# Nanobody variants against a Rhodobacterales biotin ligase

The target was biotin--[biotin carboxyl-carrier protein] ligase from Rhodobacterales, or possibly one domain of it.

Target sequence: MGNFYGTLSLPCNDPETASLRSFVAVLAVDDALRAVMGDGPKLALKWPNDVLLNGGKVAGILLESLVVKGQMWGVAVGIGVNLIAAPDMTQVEDGAVYPVSVKVESGVDVTPDGFLKHLAPAFAQWDRQLTTYGFAPIRTAWLARAARLGETITARLPNENVTGRFDTVDENGYLVLNTAKGPRNIAAADVFF

Starting nanobody, numbered sequentially along the chain: EVQLVESGGGVVQPGGSLRLSCAASGFTYDIDVMYWYRQAAGIERELIASITSTGTKFYVDSVKGRFTISRDNSENTMYLQMNSLRAEDTGLYYCARDDFEISPDGGHFVFTPDYWGQGTLVTVSS

The two are predicted to dock like this:
Amino acid sequence: MGNFYGTLSLPCNDPETASLRSFVAVLAVDDALRAVMGDGPKLALKWPNDVLLNGGKVAGILLESLVVKGQMWGVAVGIGVNLIAAPDMTQVEDGAVYPVSVKVESGVDVTPDGFLKHLAPAFAQWDRQLTTYGFAPIRTAWLARAARLGETITARLPNENVTGRFDTVDENGYLVLNTAKGPRNIAAADVFF
Amino acid sequence: EVQLVESGGGVVQPGGSLRLSCAASGFTYDIDVMYWYRQAAGIERELIASITSTGTKFYVDSVKGRFTISRDNSENTMYLQMNSLRAEDTGLYYCARDDFEISPDGGHFVFTPDYWGQGTLVTVSS
């Protein structure tokens, strides 16, 4: 296939910080993509776990807790990056951000191993900031790269859709939308532009 | 057995220089990041500089321009050249390392953080 797909496992016994690893991962992917493509193509981060390239989804993150006998010992970070090819449009849910690839959008050929050499150190460096200083530096870097900050977006929750101005991500990593009924802090949702 | 051993600490006057070394042994991976941390009395450790296996460097603002991180991969050694030392640079300096192990099938990566040395003491005093 030529696309990057990998699962990264790391020790973690603190559930509060485990979920924040998706922010670490997308920052690392963004850094690695800049290293292989340069700064010409436009990168942005879509809450909670997507990387956009020229407005389309180029990468996604999936987290799972690693628990043995009721004790959390780690977190698995699934990272998928469309280096060569994007999924077919007919296989994408209606309303989802259109998928793109590095090859099509930038003309750059990069192998999975070549990408990993940039991704792994970037992940380690961001993860060290998280474990040393907490979420604040991660949050600041993420917001500086955020897609549609200050614009109206819709978050789809299990029982409702919430539409409002995307004001920020809070100190817990929750999406903050300013709605007609006031601000809403959202822990998990599908976000639609 | 993996080890990180710091050396080069000592007592120096303000404005002086020291060169710290961190010897790494027992590591077999070619993707890693190495770090210098420091800890002043009564304060938590702070990251001050890092260098990747490919030579990419990072510095915090308080040491930028005064400290230089480098590595010699043939000697498995990282260095910190500290110039224009100030009293606030006093502390215990730690070497740290993060490794990435790639599974034989290439589809799974184990990030092994938290290798630490024992530290080397730097005292800047008149």
């Amino acid at each position: 296939m030529g696309n990057f797909y990998g699962t990264l496992s790391l020790p973690c016994n603190d559930p509060e910080t485990a979920s924040l690893r998706s922010f670490v991962a997308v920052l690392a992917v963004d850094d690695a993509l800049r290293a292989v493509m340069g700064d010409g193509p436009k990168l942005a981060l879509k809450w909670p776990n997507d990387v956009l390239l020229n407005g389309g989804k180029v990468a996604g993150i999936l987290l799972e807790s690693l628990v043995v006998k009721g004790q959390m010992w780690g977190v698995a970070v699934g990272i998928g990056v469309n280096l060569i090819a994007a999924p077919d449009m007919t296989q994408v849910e209606d309303g989802a951000v259109y998928p793109v690839s590095v090859k099509v959008e930038s003309g750059v050929d990069v192998t999975p191993d070549g990408f990993l050499k940039h991704l792994a150190p970037a992940f380690a460096q961001w993860d060290r900031q998280l474990t040393t200083y907490g979420f604040a530096p991660i949050r600041t870097a993420w917001l500086a790269r955020a897609a549609r900050l200050g614009e109206t977006i819709t978050a789809r929750l299990p029982n409702e859709n919430v539409t409002g101005r995307f004001d920020t991500v809070d100190e817990n990593g929750y999406l903050v939308l300013n709605t007609a009924k006031g601000p809403r802090n959202i822990a998990a949702a599908d976000v639609f532009f | 057995e993996v080890q990180l051993v710091e050396s080069g600490g000592g007592v120096v006057q303000p404005g002086g220089s020291l060169r710290l070394s961190c010897a790494a042994s027992g590591f077999t991976y070619d993707i890693d990041v190495m770090y210098w941390y420091r800890q002043a009395a009564g304060i938590e450790r702070e990251l001050i500089a890092s260098i990747t296996s490919t030579g990419t460097k990072f510095y915090v603002d308080s040491v930028k321009g005064r400290f230089t991180i480098s590595r010699d991969n043939s000697e498995n050694t990282m260095y910190l050249q500290m110039n224009s030392l100030r009293a606030e640079d006093t502390g215990l300096y730690y070497c740290a390392r993060d490794d990435f192990e790639i599974s034989p099938d290439g589809g799974h990566f184990v990030f092994t953080p938290d290798y630490w040395g024992q530290g080397t003491l730097v005292t800047v005093s008149s």

All structures and outcomes were computed rather than measured, with each swap judged by comparing predicted interfaces.

1. Ser50Tyr, in CDR2, ranked far lower than the starting nanobody, which remained the working design. The small serine had made a hydrogen bond to Gln125, on a helix of the target. With tyrosine, the nanobody could not be placed reliably, so its new contacts were unknown. Tyrosine also carries a hydroxyl, but at the end of a large ring, for which there may have been no room.

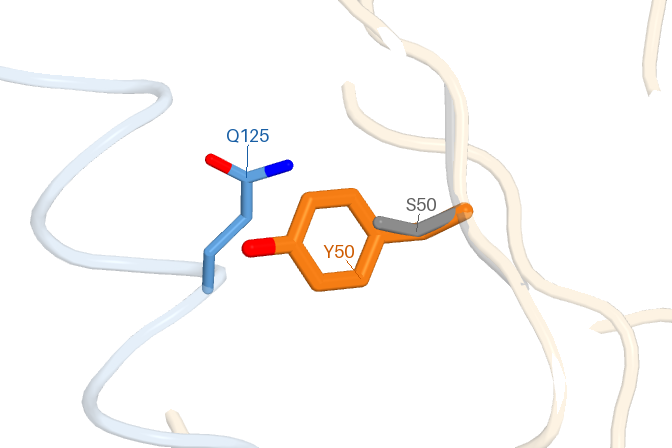
Ser50Tyr laid onto the earlier design's pose, with the old side chain in gray, the new one in orange and target Gln125 in blue. Throughout, dashed lines are the polar contacts of just the one model drawn; a bond that most other predictions lack is treated as absent in the text.

2. Phe111Asn, in CDR3, was predicted to destabilize the complex severely and was dropped. The phenylalanine had lain against target strand residues Leu8 and Leu10 as well as Phe123, Ala124 and Asp127, while its backbone hydrogen-bonded to that of target Ser9. The variant had no dependable binding geometry. A short, polar amide was probably a poor substitute for a ring that bridged hydrophobic side chains from both strand and helix.

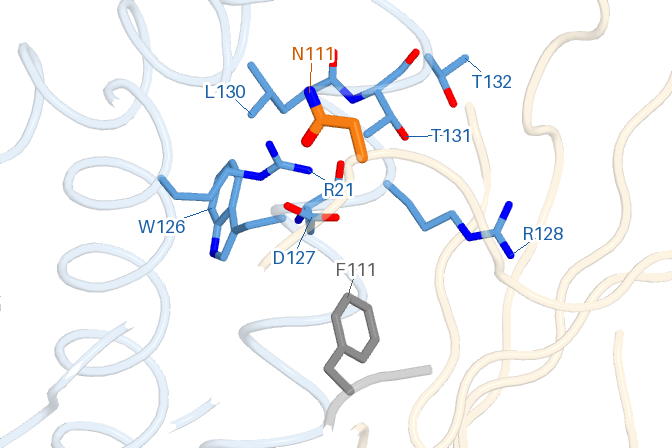
Phe111Asn overlaid on the earlier design's pose, near target residues including Arg21, Trp126, Asp127 and Arg128.

3. With Asp98Trp, in CDR3, computed binding went down sharply, and the working design stayed as it was. The aspartate had formed a salt bridge with target Arg128 and rested against target Ala124. The position of the tryptophan variant on the target was uncertain. The swap both removed a polar partner for the arginine and introduced a very bulky side chain, and either could have contributed.

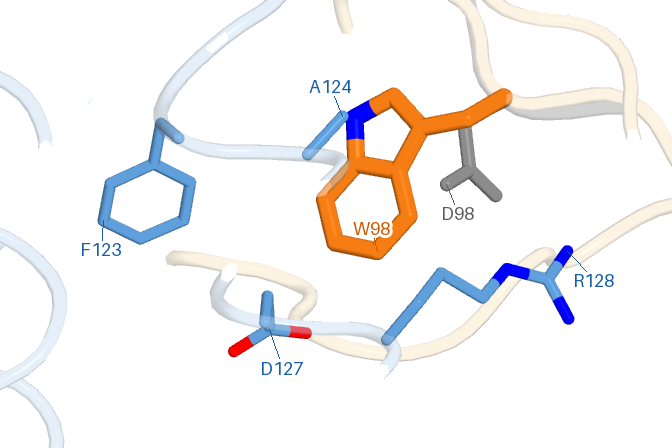
Asp98Trp placed on the earlier design's pose, with target Phe123, Ala124, Asp127 and Arg128.

4. Phe100Ile, in CDR3, ranked higher and became the working design. The phenylalanine had touched target Leu8, Ala120 and Ala124, whereas isoleucine sat on Ala120 and Pro121 of the helix. Elsewhere, binder Leu47 and Val60 gained packing against target Tyr133, and binder Thr54 against target His118. Binder Val33 lost its contact with target Ala124, and binder Tyr35 and Tyr37 lost hydrogen bonds to the Ala124 backbone and target Thr132, respectively. The smaller hydrophobic side chain may have let the nanobody settle more comfortably along the helix.

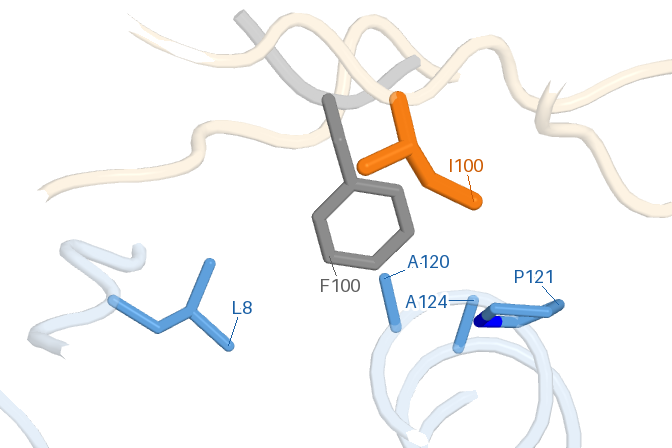
Phe100Ile with target Leu8, Ala120, Pro121 and Ala124.

5. Gly107Ser, in CDR3, left computed binding essentially unchanged and was not carried forward. Glycine and serine both made a backbone-to-backbone hydrogen bond with Thr7 on the target strand. Such a bond requires no particular side chain, which probably explained the tolerance. Binder Val60 lost its contact with target Tyr133, at no evident cost.

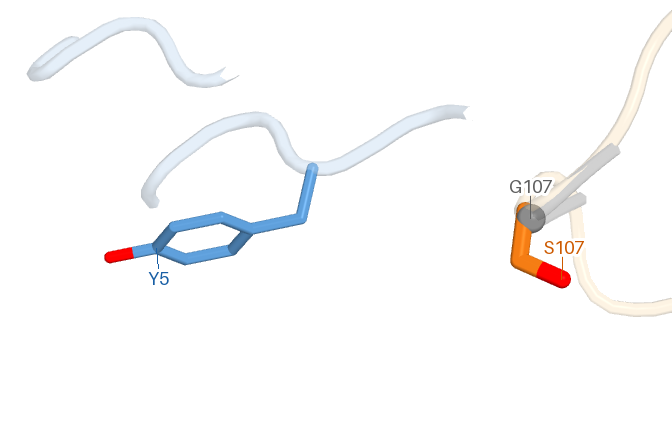
Gly107Ser beside target Tyr5.

6. Gly107Asp ranked about level with the working design, so glycine stayed. The main-chain bond to target Thr7 persisted, and binder Tyr35 regained its hydrogen bond to the backbone of target Ala124. Even a negative charge made little difference here, supporting the idea that this position contributed mainly through its backbone.

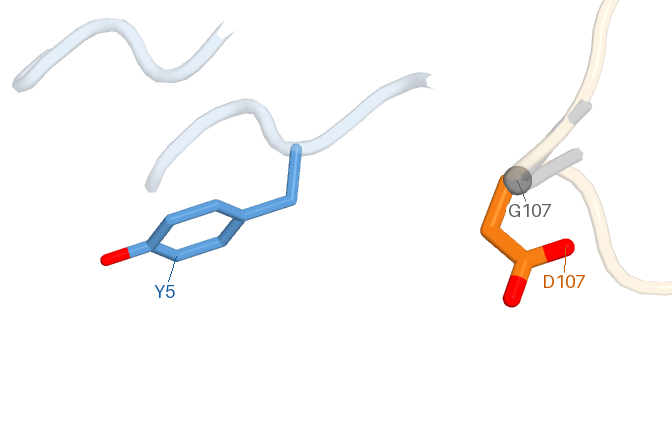
Gly107Asp beside target Tyr5.

7. Ser53Ile, in CDR2, was predicted to destabilize the complex and was set aside. Serine had only grazed target Pro121, and isoleucine found no consistent partner on the target. Binder Tyr35 picked up the hydrogen bond to the target Ala124 backbone, while binder Val60 parted from target Tyr133. Each of those changes had also appeared in a neutral variant, so the contacts did not explain the decline.

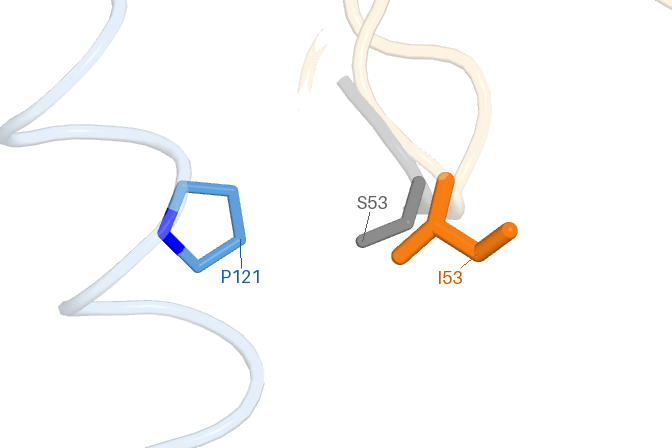
Ser53Ile near target Pro121.

8. Thr56Leu/Ile102Val, in CDR2 and CDR3 respectively, sent computed binding up, and both swaps entered the working design. Leu56 kept the threonine's backbone hydrogen bond to target Gln125 and added packing against target Asp31 and Ala122. Val102 lay against target Leu116, as isoleucine had. Binder Ser50 gained a backbone hydrogen bond to target Gln125, and binder Phe58 and Phe109 gained packing against target Gln125 and Gly6, respectively. The longer reach of leucine offered a plausible explanation, but the swaps came together and neither could be credited alone.

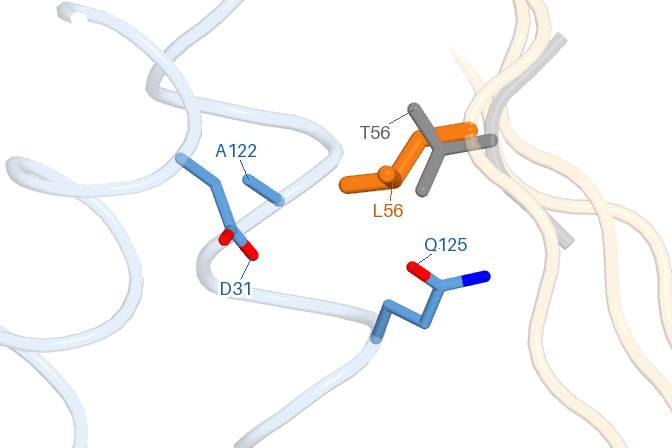
Thr56Leu with target Asp31, Ala122 and Gln125.

9. Phe58Asn, in CDR2, made no appreciable difference to the ranking and was not kept. The ring had covered target Gln125 and Gln129, while asparagine reached only Gln125. Binder Val33 gained contact with that same glutamine, and binder Phe109 lost both its packing against target Gly6 and its backbone bond with target Ser9. An aromatic ring appeared dispensable over this polar part of the helix.

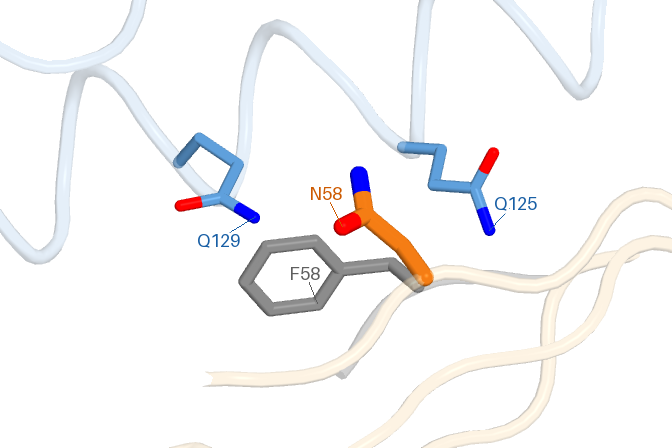
Phe58Asn with target Gln125 and Gln129.

10. Tyr35Pro/Lys57Gln, in CDR1 and CDR2 respectively, ranked far lower, and both swaps were discarded. Tyr35 had leaned on target Arg128, but proline made no lasting contact. Position 57 only brushed target Gln125, whether lysine or glutamine. In CDR3, Phe109 lost packing against target Thr7 and its backbone bond with target Ser9, and Phe111 lost contact with target Phe123. Proline lacks an amide hydrogen and restricts the backbone, so it may have distorted the support for CDR3, although its effect was not separated from that of Lys57Gln.

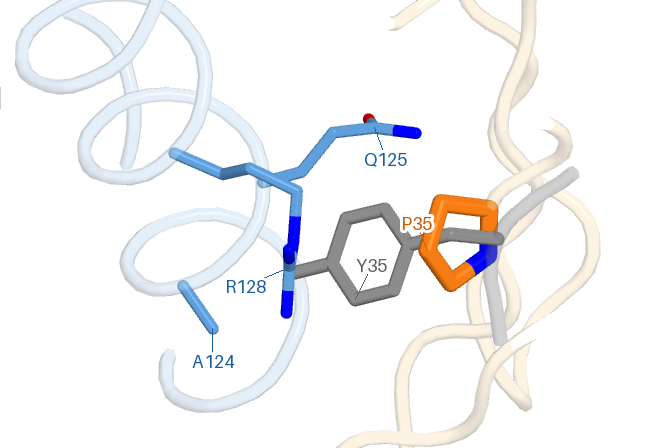
Tyr35Pro with target Ala124, Gln125 and Arg128.

11. Leu56Phe drove computed binding down steeply, and leucine was retained. Phenylalanine still touched target Asp31 but gave up the contact with target Ala122 and the backbone hydrogen bond to target Gln125. Binder Phe109 also lost its backbone bond with target Ser9. Threonine and leucine had both allowed the bond to Gln125, suggesting that the rigid ring was too large for this stretch of CDR2 to sit close to the helix.

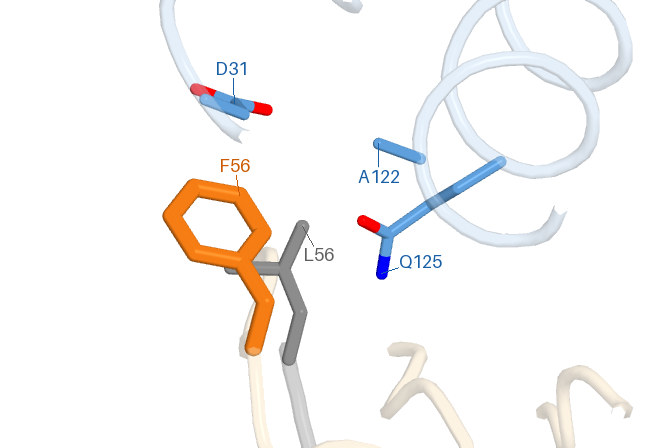
Leu56Phe with target Asp31, Ala122 and Gln125.

12. Ile100Phe, which restored the starting residue, was predicted to destabilize the complex greatly, so isoleucine stayed. In the working design, isoleucine rested on target Ala120. Phenylalanine again reached target Leu8, Ala120 and Ala124, and the nanobody shifted on the target. Together with variant 4, this suggested that the ring made its extra contacts at the expense of the overall fit.

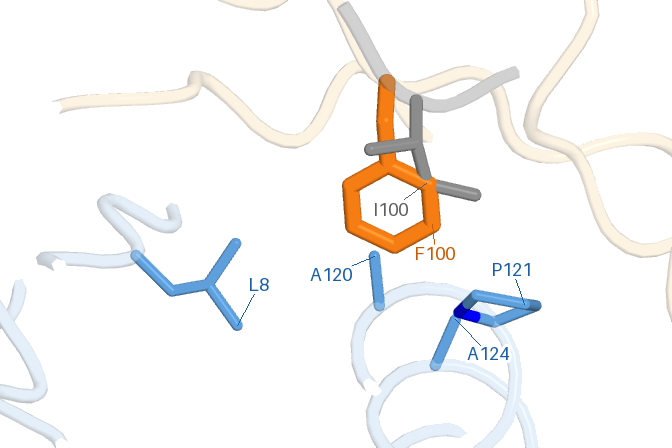
Ile100Phe with target Leu8, Ala120, Pro121 and Ala124.

13. His108Asn, in CDR3, ranked far below the working design and was rejected. Histidine had lain against target Thr7, between binder Gly107 and Phe109, whose backbones paired with the target strand. No trustworthy placement emerged for the variant. Asparagine can mimic some of histidine's hydrogen bonds, so the ring's shape or reach may have mattered, but the old contact alone did not account for so large a drop.

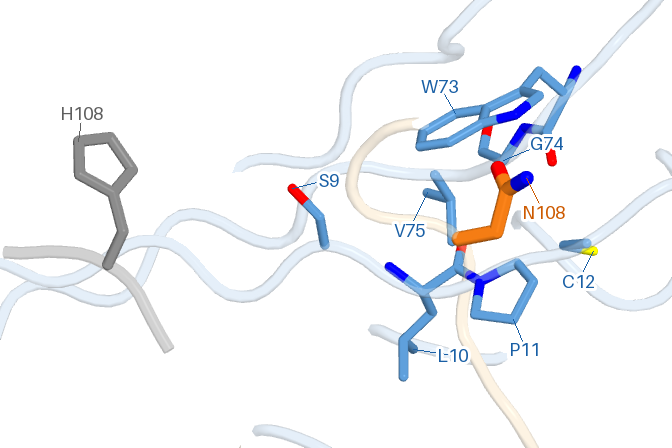
His108Asn laid onto the earlier design's pose, near target residues including Ser9, Leu10, Pro11 and Trp73.

14. After Val102Asp, computed binding went down by a wide margin, and valine was kept. Valine had contacted target Leu116, whereas the aspartate variant settled into no convincing arrangement on the target. Isoleucine and valine had both offered that leucine a nonpolar surface. A carboxylate there would probably have had to shed water without gaining a compensating partner.

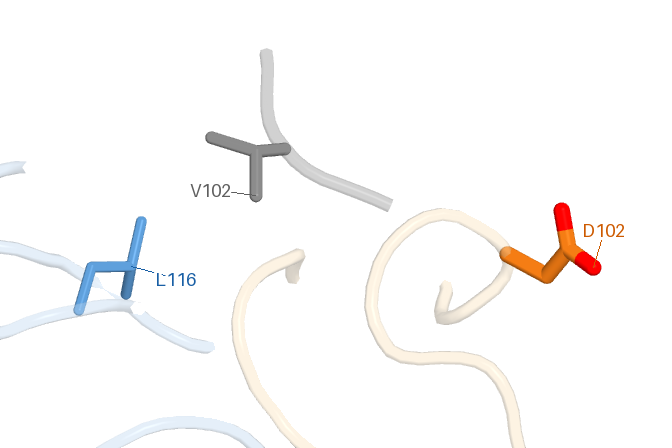
Val102Asp overlaid on the earlier design's pose, beside target Leu116.

15. Asp98Gln was predicted to stabilize the complex and joined the working design. The salt bridge to target Arg128 gave way to a hydrogen bond with the same residue. Binder Leu47 lost its backbone hydrogen bond to target Tyr133, and binder Phe109 its contact with target Gly6. A negative charge was evidently unnecessary here, so the tryptophan in variant 3 had more likely suffered from its bulk or its lack of a good hydrogen-bond acceptor. Glutamine may have been easier to bury than aspartate, though the contacts did not establish why it gained.

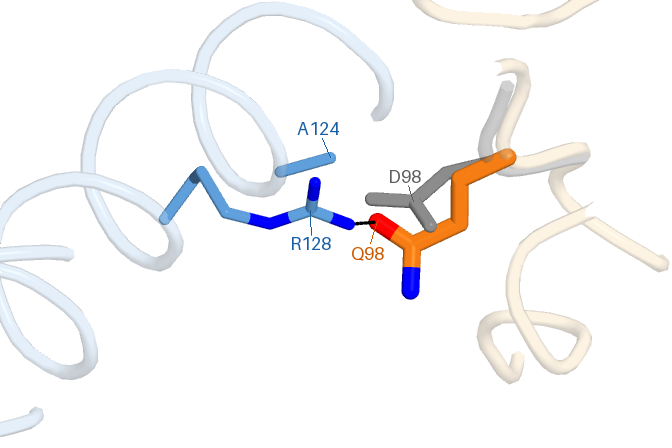
Asp98Gln with target Ala124 and Arg128.

16. Phe58Tyr ranked about the same as the working design, which kept phenylalanine. Both rings lay across target Gln125 and Gln129, and the added hydroxyl brought no new interaction. Along with the asparagine variant, this marked position 58 as tolerant of changes in size and polarity.

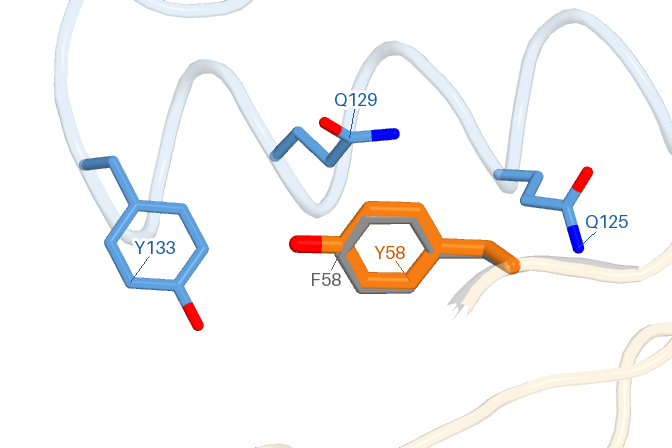
Phe58Tyr with target Gln125, Gln129 and Tyr133.

The best design overall carried Thr56Leu/Asp98Gln/Phe100Ile/Ile102Val. It ranked far higher than the starting nanobody, and its interface was predicted with confidence.

Final sequence: EVQLVESGGGVVQPGGSLRLSCAASGFTYDIDVMYWYRQAAGIERELIASITSTGLKFYVDSVKGRFTISRDNSENTMYLQMNSLRAEDTGLYYCARQDIEVSPDGGHFVFTPDYWGQGTLVTVSS

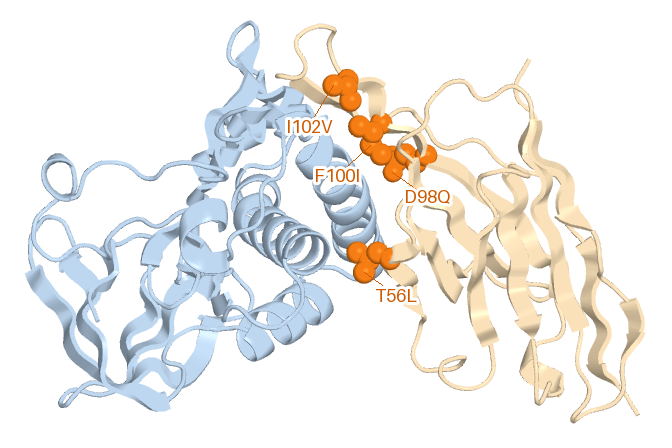
The whole final complex, with the target in pale blue, the binder in pale orange and the side chains changed by Thr56Leu/Asp98Gln/Phe100Ile/Ile102Val as orange spheres.

The predictions favored a binder that engaged both the target strand around Thr7 to Leu10 and the helical surface from Leu116 to Gln129. Along the strand, binder Gly107 and Phe109 supplied backbone pairing, and His108 touched target Thr7 and hydrogen-bonded to target Ser9. The rings of binder Phe109 and Phe111 bridged strand and helix. Histidine at 108 and phenylalanine at 111 were both strongly preferred to asparagine.

Along the helix, the predictions favored moderately sized aliphatic side chains: leucine at binder position 56 against target Asp31 and Ala122, isoleucine at 100 against Ala120 and Pro121, and valine at 102 against Leu116, although the gains from 56 and 102 were never separated. Target Gln125 was best served by a small hydrogen-bonding serine at binder position 50. Target Arg128 was met by binder Tyr35, Tyr37 and a neutral Gln98, with binder Asp114 providing a salt bridge in the final model.

Binder positions 58 and 107 accepted the swaps tried, without benefit. The predictions disfavored aromatic bulk at 50, 56, 98 and 100, aspartate at 102 and isoleucine at 53. Proline at 35 was probably also one to avoid, though it was tested only alongside a second swap.